# Substitutions in an antibody Fv against a Dyadobacter response regulator

The target is a response regulator transcription factor from Dyadobacter, possibly a single domain of it: MLDNYKTSKKRDLLTPRQNEIARYLIQGLCTSFIAEKTGLHISTISTFKSAIFQKLGIDNVLKLKQILEADEN

The starting binder is an antibody Fv: VH: QVQLVQSGAEVKKPGSSVKVSCKASGDSLYYYRVSWVRQAPGQGLEWMGGIVLMADFTNYAPKFQDTVTITADKSTNTVYMEMRSLRSEDTAVYYCASVNMLTDRAGGFDPWGQGTLVTVSS VL: QSALTQPASVSGSPGQSITISCTGTSSDIGYSYGVSWYQQHPGKAPKLMIFDVSKRPSGVSNRFSGSKSGNTASLTISGLQVEDEADYYCSSSSKSGTKVVFGGGTKLTVL

Structure prediction before any mutation:
């Protein structure tokens, strides 16, 4: 259940596609713009956002940004 | 153009598990949200949860969170719903139903599988 | 426990129009991402009749129409036919698809 490699970065929990969407989200792009950029429907971007938040145990983009920026350091 | 075909009826005892399959043809399930909806005899429709392969995402209605697991097998284009710790009140027809994630119909399910009767009795 | 309230039954004669209501909260209906209506004949899977409040899938008769006012969605069937006799369910969905609720269903009888 738990990953024994606690030193692993949290972005490693996300799929490549989830990471792509997450990076757009922390740039402050709205879901409609992300949909346009990725070619996905806006409801699909909303689904990805829910998936990312579920995996990371968070409920807003500010927390997502904090996690992803911490991982880069 | 996707078609959903479910596994056959099951008779189960209380406390056991059931795993119902939903096989898609005509398109890849990768592009669909597949949900499970149940209907007890003479009762209404109840959403249980769903899976979106494209987004690597599975979620459940709170009532089913602890007893239901939804999974998929991309190689066979099949979604599964497993319900554990069955009780007599879990006797129902279980439907899979889909939403195309690329075209979206504001959450409108189309198509539905034919349904799978699961009977739980002592 | 349905989150959306529908009348238990409605009836009409062939050729008449009937309306089935579906009432919920502002989050479930008023500001919802989408409201859908399903027809279910005995022993059959539900069939999508209306999506996104008022849109019809290809192959669904224009006798079926949908609307919404405030926290109440409505399905109207005009030119009622005997084969319209069925159970009808409303449903709402969140944009992410993570919350889906159904009405309790309405039995339509055609006399």
């Amino acid at each position: 259940m738990l990953d024994n490699y606690k030193t692993s970065k949290k972005r490693d929990l996300l799929t490549p596609r989830q990471n792509e969407i997450a990076r757009y989200l922390i740039q402050g792009l709205c879901t409609s713009f992300i949909a346009e950029k990725t070619g996905l429907h806006i409801s699909t971007i909303s689904t990805f956002k829910s998936a990312i938040f579920q995996k990371l145990g968070i409920d807003n983009v500010l927390k997502l940004k904090q996690i992803l920026e911490a991982d880069e350091n | 153009q996707v078609q959903l075909v479910q596994s056959g009826a099951e008779v189960k005892k209380p406390g056991s598990s059931v795993k119902v399959s939903c096989k898609a043809s005509g398109d890849s399930l990768y592009y669909y949200r597949v949900s499970w909806v149940r209907q007890a005899p003479g009762q209404g429709l109840e959403w249980m949860g769903g899976i979106v392969l494209m987004a690597d995402f599975t979620n459940y209605a709170p009532k089913f969170q602890d007893t239901v697991t939804i999974t998929a097998d991309k190689s066979t284009n099949t979604v599964y719903m497993e319900m554990r710790s069955l009780r007599s009140e879990d006797t129902a027809v279980y439907y899979c139903a889909s939403v195309n994630m690329l075209t979206d119909r504001a959450g409108g399910f189309d198509p539905w599988g034919q349904g799978t009767l699961v009977t739980v009795s002592s | 426990q349905s989150a959306l309230t529908q009348p238990a039954s409605v009836s009409g004669s062939p050729g008449q129009s009937i309306t089935i209501s579906c009432t919920g909260t502002s989050s479930d209906i008023g500001y919802s991402y989408g409201v859908s209506w399903y027809q279910q004949h005995p022993g059959k899977a539900p069939k999508l009749m209306i999506f996104d409040v008022s849109k019809r899938p290809s192959g669904v008769s224009n006798r079926f129409s949908g609307s919404k006012s405030g926290n109440t969605a409505s399905l109207t069937i005009s030119g009622l036919q005997v084969e319209d006799e069925a159970d009808y369910y409303c449903s709402s969905s969140s944009k992410s698809g993570t919350k889906v609720v159904f009405g309790g269903g309405t039995k339509l009888t055609v006399l």

Numbering is sequential along each chain. No binder here has been made or tested; all structures and binding effects are predictions.

The site centres on helical target residues from I42 to K55, along with helical Q18 and loop residues T15, L40 and H41. Heavy-chain CDR-H2 covers target T47, F48 and their neighbours, while CDR-H3 and the light-chain loops gather around target S43. The starting Fv is our first working design.

## Heavy-chain T103→N and light-chain T98→I

With these substitutions included, the binder is predicted to underperform the working design. Heavy-chain T103 only grazes target H41, as light-chain T98 does target S50. The mutant cannot be placed reliably on the target, and such marginal contacts do not explain why.

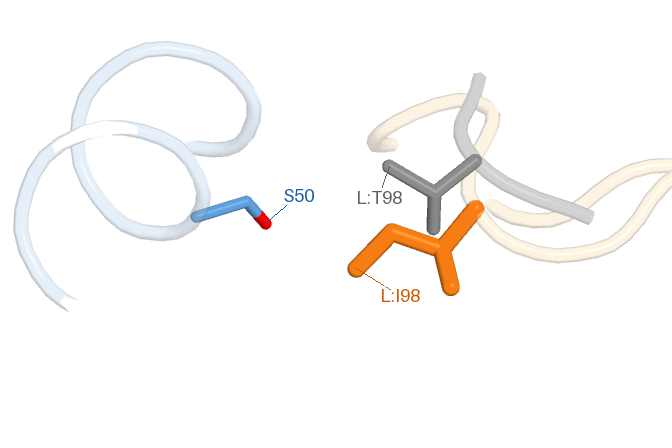
Light-chain T98→I beside target S50, with the old side chain gray, the new one orange and target residues blue. These views use one predicted model apiece and draw its polar contacts as dashes; the discussion ignores those that don't recur across predictions.

## Heavy-chain D56→F and L102→G

In predicted binding, this pair stands far below the working design. Heavy-chain D56 rests against target T15 and forms a salt bridge with target K55, while heavy-chain L102 brushes target H41. No dependable pose emerges. Phenylalanine cannot keep the salt bridge, a plausible cost, but glycine may also loosen CDR-H3.

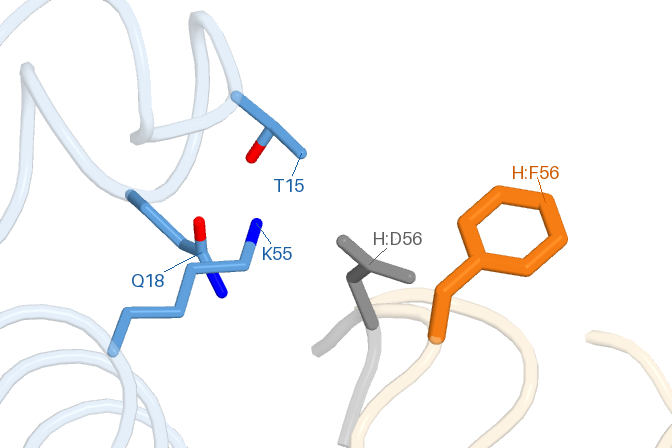
Heavy-chain D56→F, laid onto the earlier design's pose, with target T15, Q18 and K55.

## Heavy-chain A55→L

As for A55→L, the binder ends up with far worse predicted binding. This CDR-H2 alanine lies against target F48, and its backbone hydrogen-bonds to target Q18. The mutant's placement is uncertain, but a backbone held so close probably leaves little room for leucine.

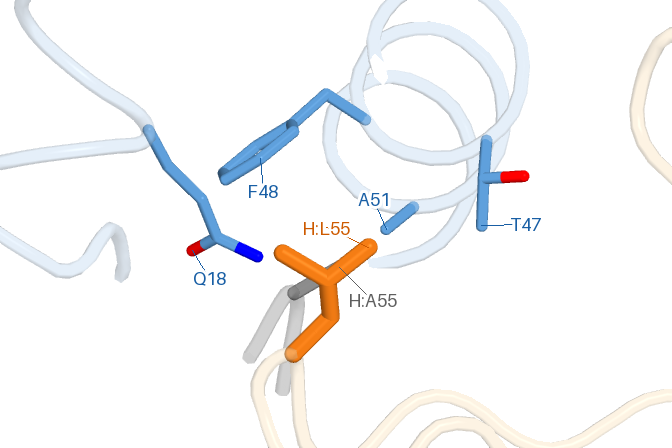
Heavy-chain A55→L with target Q18, T47, F48 and A51.

## Heavy-chain L102→K

Relative to the working design, L102→K makes the modelled interaction stronger. Both residues only skim target H41, so the contacts do not explain the gain. Lysine may simply suit a partly exposed CDR-H3 position better than a hydrophobic residue does. Heavy-chain K102 joins the working design.

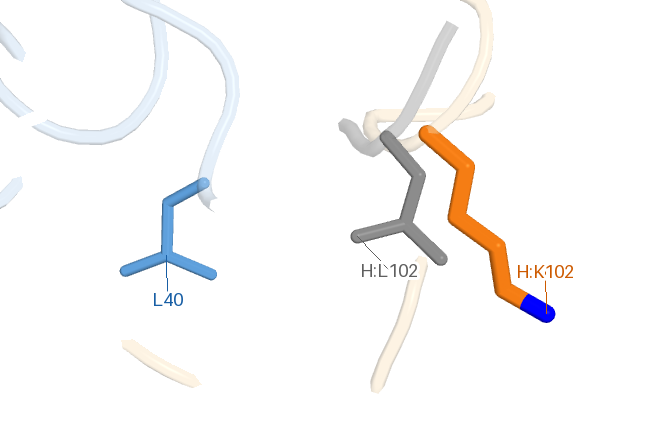
Heavy-chain L102→K near target L40.

## Heavy-chain K102→G

The predicted outcome of K102→G is a loss of binding. Glycine gains a backbone hydrogen bond to target H41, but heavy-chain F57 loses its packing against target T47, and light-chain Y33 and K95 lose theirs against target S43. A more flexible loop may unsettle the wider interface. Lysine stays.

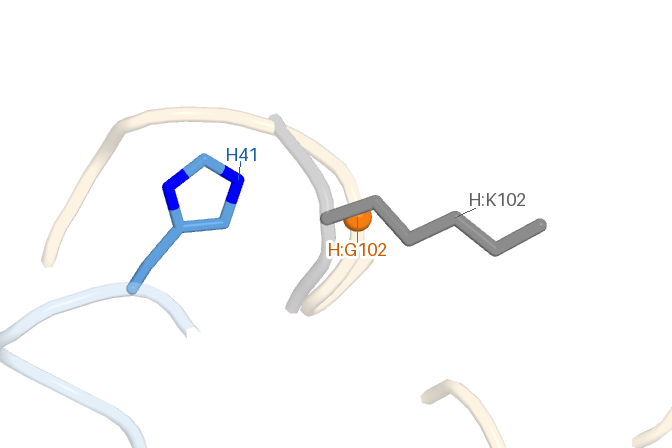
Heavy-chain K102→G beside target H41.

## Heavy-chain T103→S

In mutant T103→S, computed binding is greatly diminished. The threonine has no persistent contact in the working design, and serine just reaches target H41. Light-chain K95 gains packing with target I42 but loses it with S46. Heavy-chain D56 leaves target T15, and heavy-chain D104 loses its hydrogen bond to target S43. The branched threonine may therefore help shape CDR-H3.

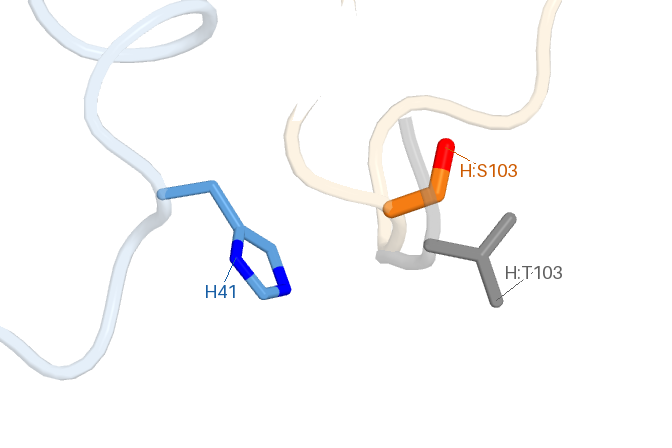
Heavy-chain T103→S beside target H41.

## Heavy-chain A55→I

As long as A55→I is present, the binder is expected to fall far short of the working design. Alanine's fit against target Q18 and F48 gives way to an uncertain pose. Isoleucine, like leucine, is probably too bulky.

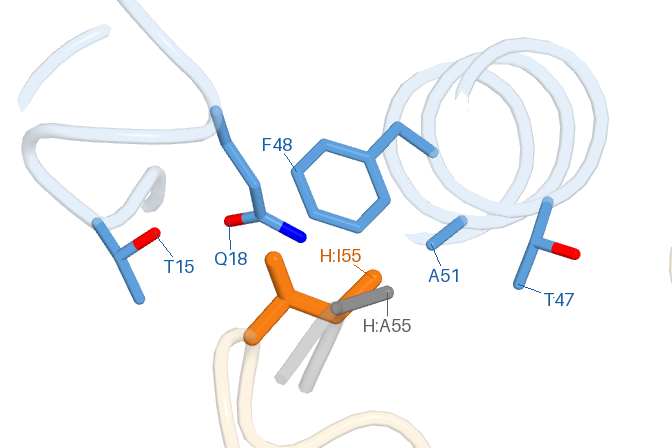
Heavy-chain A55→I with target T15, Q18, T47, F48 and A51.

## Heavy-chain R33→K and D56→W

This pair is predicted to underperform the working design by a wide margin. Heavy-chain R33, in CDR-H1, hydrogen-bonds to target T47, and heavy-chain D56 pairs with target K55. Lysine keeps arginine's charge with less reach, while tryptophan replaces an acid with a large ring. Either could be responsible, and the mutant has no reliable pose to inspect.

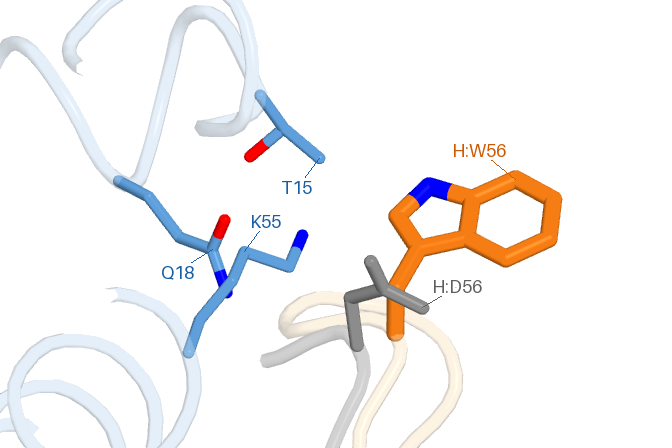
Heavy-chain D56→W with target T15, Q18 and K55.

## Heavy-chain D104→L

With D104→L, modelled binding ends up much worse. This CDR-H3 aspartate sits against target H41 and hydrogen-bonds to target S43. The mutant's pose is unresolved, but leucine's side chain cannot accept that bond, which suggests that polarity matters here.

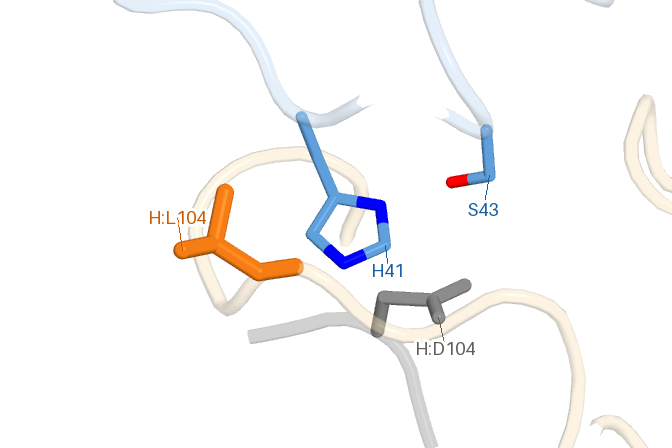
Heavy-chain D104→L with target H41 and S43.

## Heavy-chain A55→Y

Compared with the working design, A55→Y makes the predicted interaction far weaker. Again no trustworthy pose appears. An aromatic ring fares as poorly as the aliphatic replacements, pointing to limited space beside target Q18 and F48.

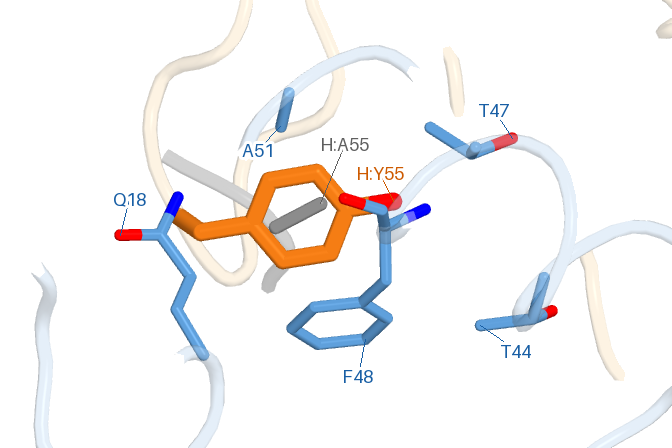
Heavy-chain A55→Y, laid onto the earlier design's pose, with target Q18, T44, T47, F48 and A51.

## Heavy-chain R33→L and light-chain T98→S

The computed outcome of this pair is a large loss of binding. Leucine cannot reproduce the hydrogen bond from heavy-chain R33 to target T47, whereas light-chain T98 only brushes target S50. Losing arginine seems the likelier cause, but neither substitution is tried alone, and the mutant's placement is uncertain.

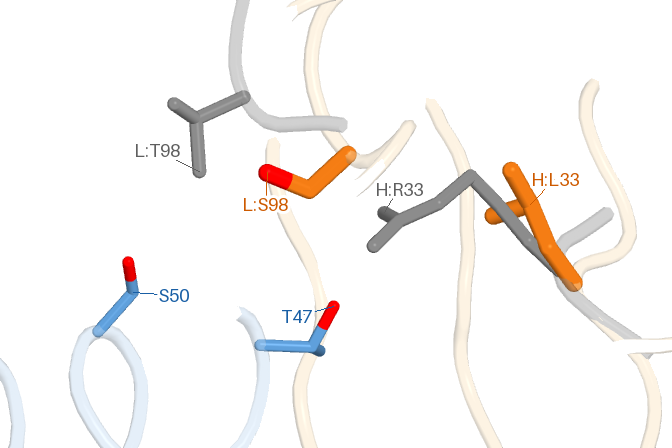
Heavy-chain R33→L and light-chain T98→S with target T47 and S50.

## Heavy-chain M101→N

In mutant M101→N, predicted binding is diminished. This CDR-H3 methionine leans on target T44. Asparagine makes a backbone hydrogen bond there instead, and heavy-chain M54 picks up target L40. These gains apparently do not repay the lost nonpolar packing.

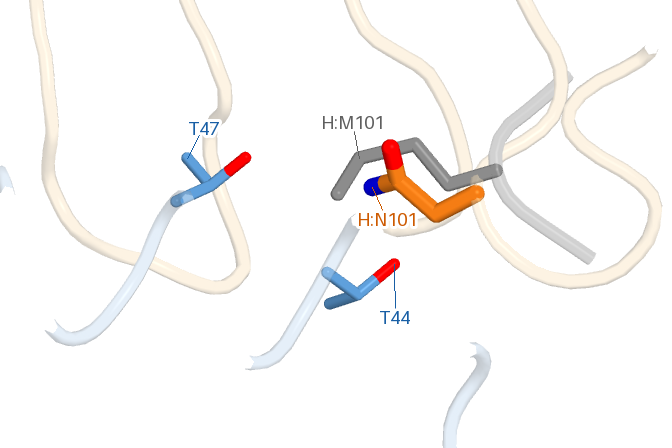
Heavy-chain M101→N with target T44 and T47.

## Heavy-chain M101→L and light-chain K95→E

With both substitutions included, the binder is predicted to outbind the working design. Heavy-chain L101 stays nonpolar but trades packing against target T44 for glancing contacts with target H41 and T44. Light-chain E95, in CDR-L3, keeps lysine's packing against target S43 and S46 and adds a hydrogen bond to S46. A carboxylate is a good partner for a serine hydroxyl, though neither substitution can take sole credit. Both are carried forward.

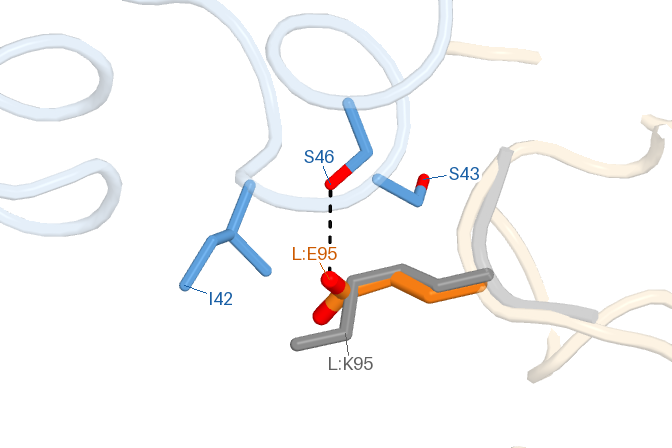
Light-chain K95→E with target I42, S43 and S46.

## Heavy-chain Y30→F and T103→L

This set stands far behind the working design in predicted binding. Heavy-chain position 30, in CDR-H1, makes no lasting contact with either residue, and position 103 grazes target H41 before and after. The contacts leave the loss unexplained.

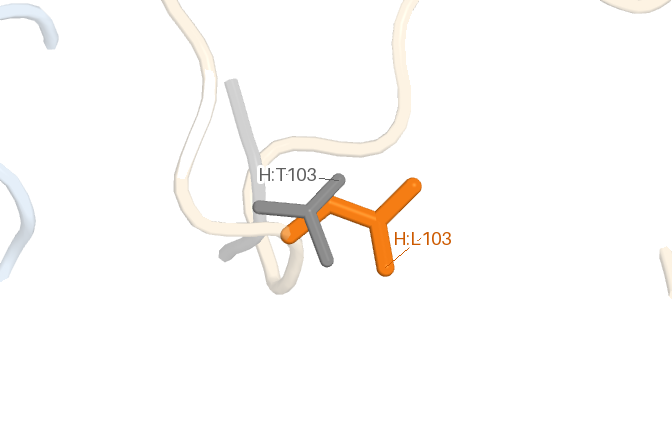
Heavy-chain T103→L, with no target residue close enough to be drawn.

## Light-chain S96→T

As for S96→T, the binder is expected to bind far worse. Threonine keeps the packing against target S46 but loses the backbone hydrogen bond to target T47. Heavy-chain T58 also loses its backbone bond to target Q54. Meanwhile, heavy-chain L101 gains backbone bonds to target H41 and T44, and heavy-chain M54 reaches target L40. One extra methyl group may tilt the Fv into a poorer fit.

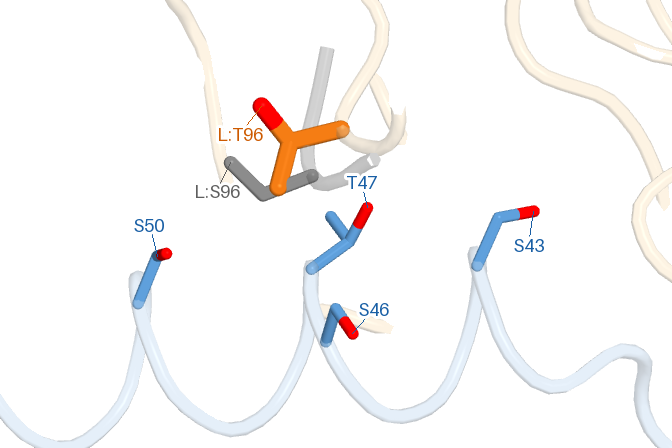
Light-chain S96→T with target S43, S46, T47 and S50.

## Heavy-chain D104→S and light-chain Y33→F

Relative to the working design, this pair makes the modelled interaction much weaker. Heavy-chain S104 makes a backbone hydrogen bond to target S43 but lacks aspartate's packing against target H41. Light-chain F33, in CDR-L1, loses tyrosine's contact with target S43. The bonds from heavy-chain T58 to target Q54 and light-chain E95 to target S46 also disappear. Heavy-chain M54 and L101 gain the same contacts as in the previous mutant, suggesting a similar shift.

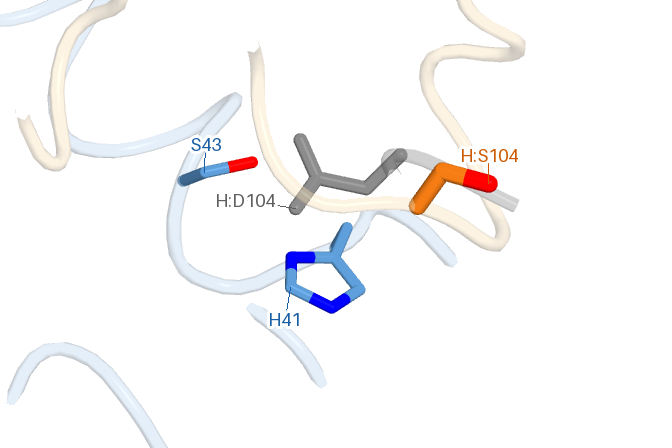
Heavy-chain D104→S with target H41 and S43.

## Heavy-chain M54→F and K102→L

The predicted outcome here is a large loss of binding. Heavy-chain M54 nestles against target F48 and heavy-chain K102 skims target H41, but the mutant has no dependable pose. A rigid ring may fit less readily than methionine, and restoring leucine undoes an earlier gain, so both may contribute.

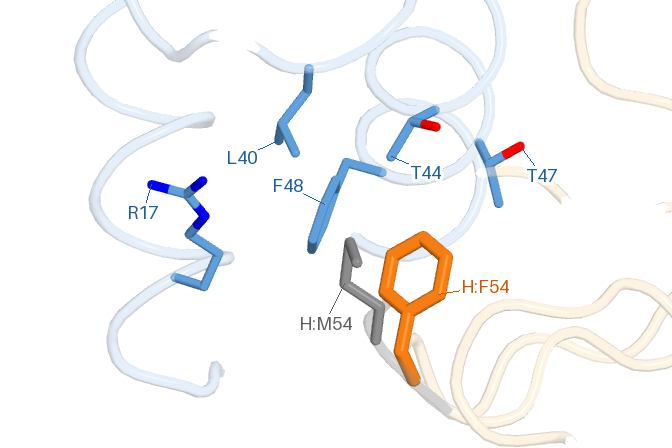
Heavy-chain M54→F with target R17, L40, T44, T47 and F48.

## The final design and what the target wants

The best design carries heavy-chain M101→L and L102→K with light-chain K95→E: VH: QVQLVQSGAEVKKPGSSVKVSCKASGDSLYYYRVSWVRQAPGQGLEWMGGIVLMADFTNYAPKFQDTVTITADKSTNTVYMEMRSLRSEDTAVYYCASVNLKTDRAGGFDPWGQGTLVTVSS VL: QSALTQPASVSGSPGQSITISCTGTSSDIGYSYGVSWYQQHPGKAPKLMIFDVSKRPSGVSNRFSGSKSGNTASLTISGLQVEDEADYYCSSSSESGTKVVFGGGTKLTVL

It is predicted to bind far better than the starting Fv, with moderate confidence in the modelled interface.

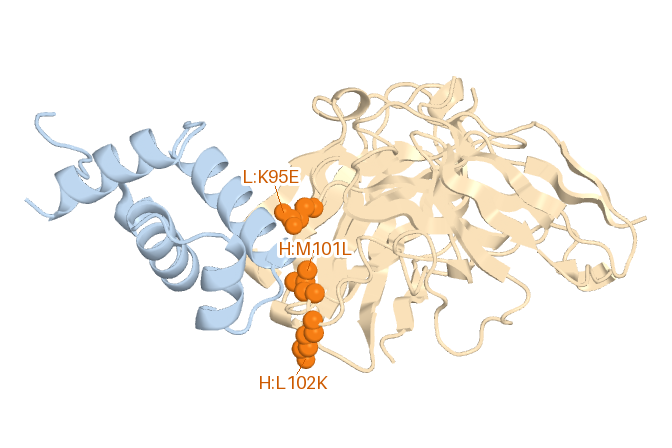
The final complex, with the target pale blue, the binder pale orange and side chains that differ from the start as orange spheres.

The predictions favor a closely fitted CDR-H2. Heavy-chain V52, M54 and F57 supply nonpolar packing around target T47 and F48, heavy-chain A55 stays small, and heavy-chain D56 offers an acid to target K55.

The target's serines and threonines appear to want polar partners: heavy-chain R33 for target T47, heavy-chain D104 and light-chain Y33 for target S43, and light-chain E95 for target S46. Several of these preferences rest on paired substitutions. At the edge of the interface, the predictions favor nonpolar L101, charged K102 and the original T103 in the heavy chain.

They argue against bulk at heavy-chain 55 or light-chain 96, glycine at heavy-chain 102, and loss of the acid at heavy-chain 104. They also favor preserving the backbone bonds from heavy-chain T58 to target Q54 and light-chain S96 to target T47 over gaining new contacts elsewhere.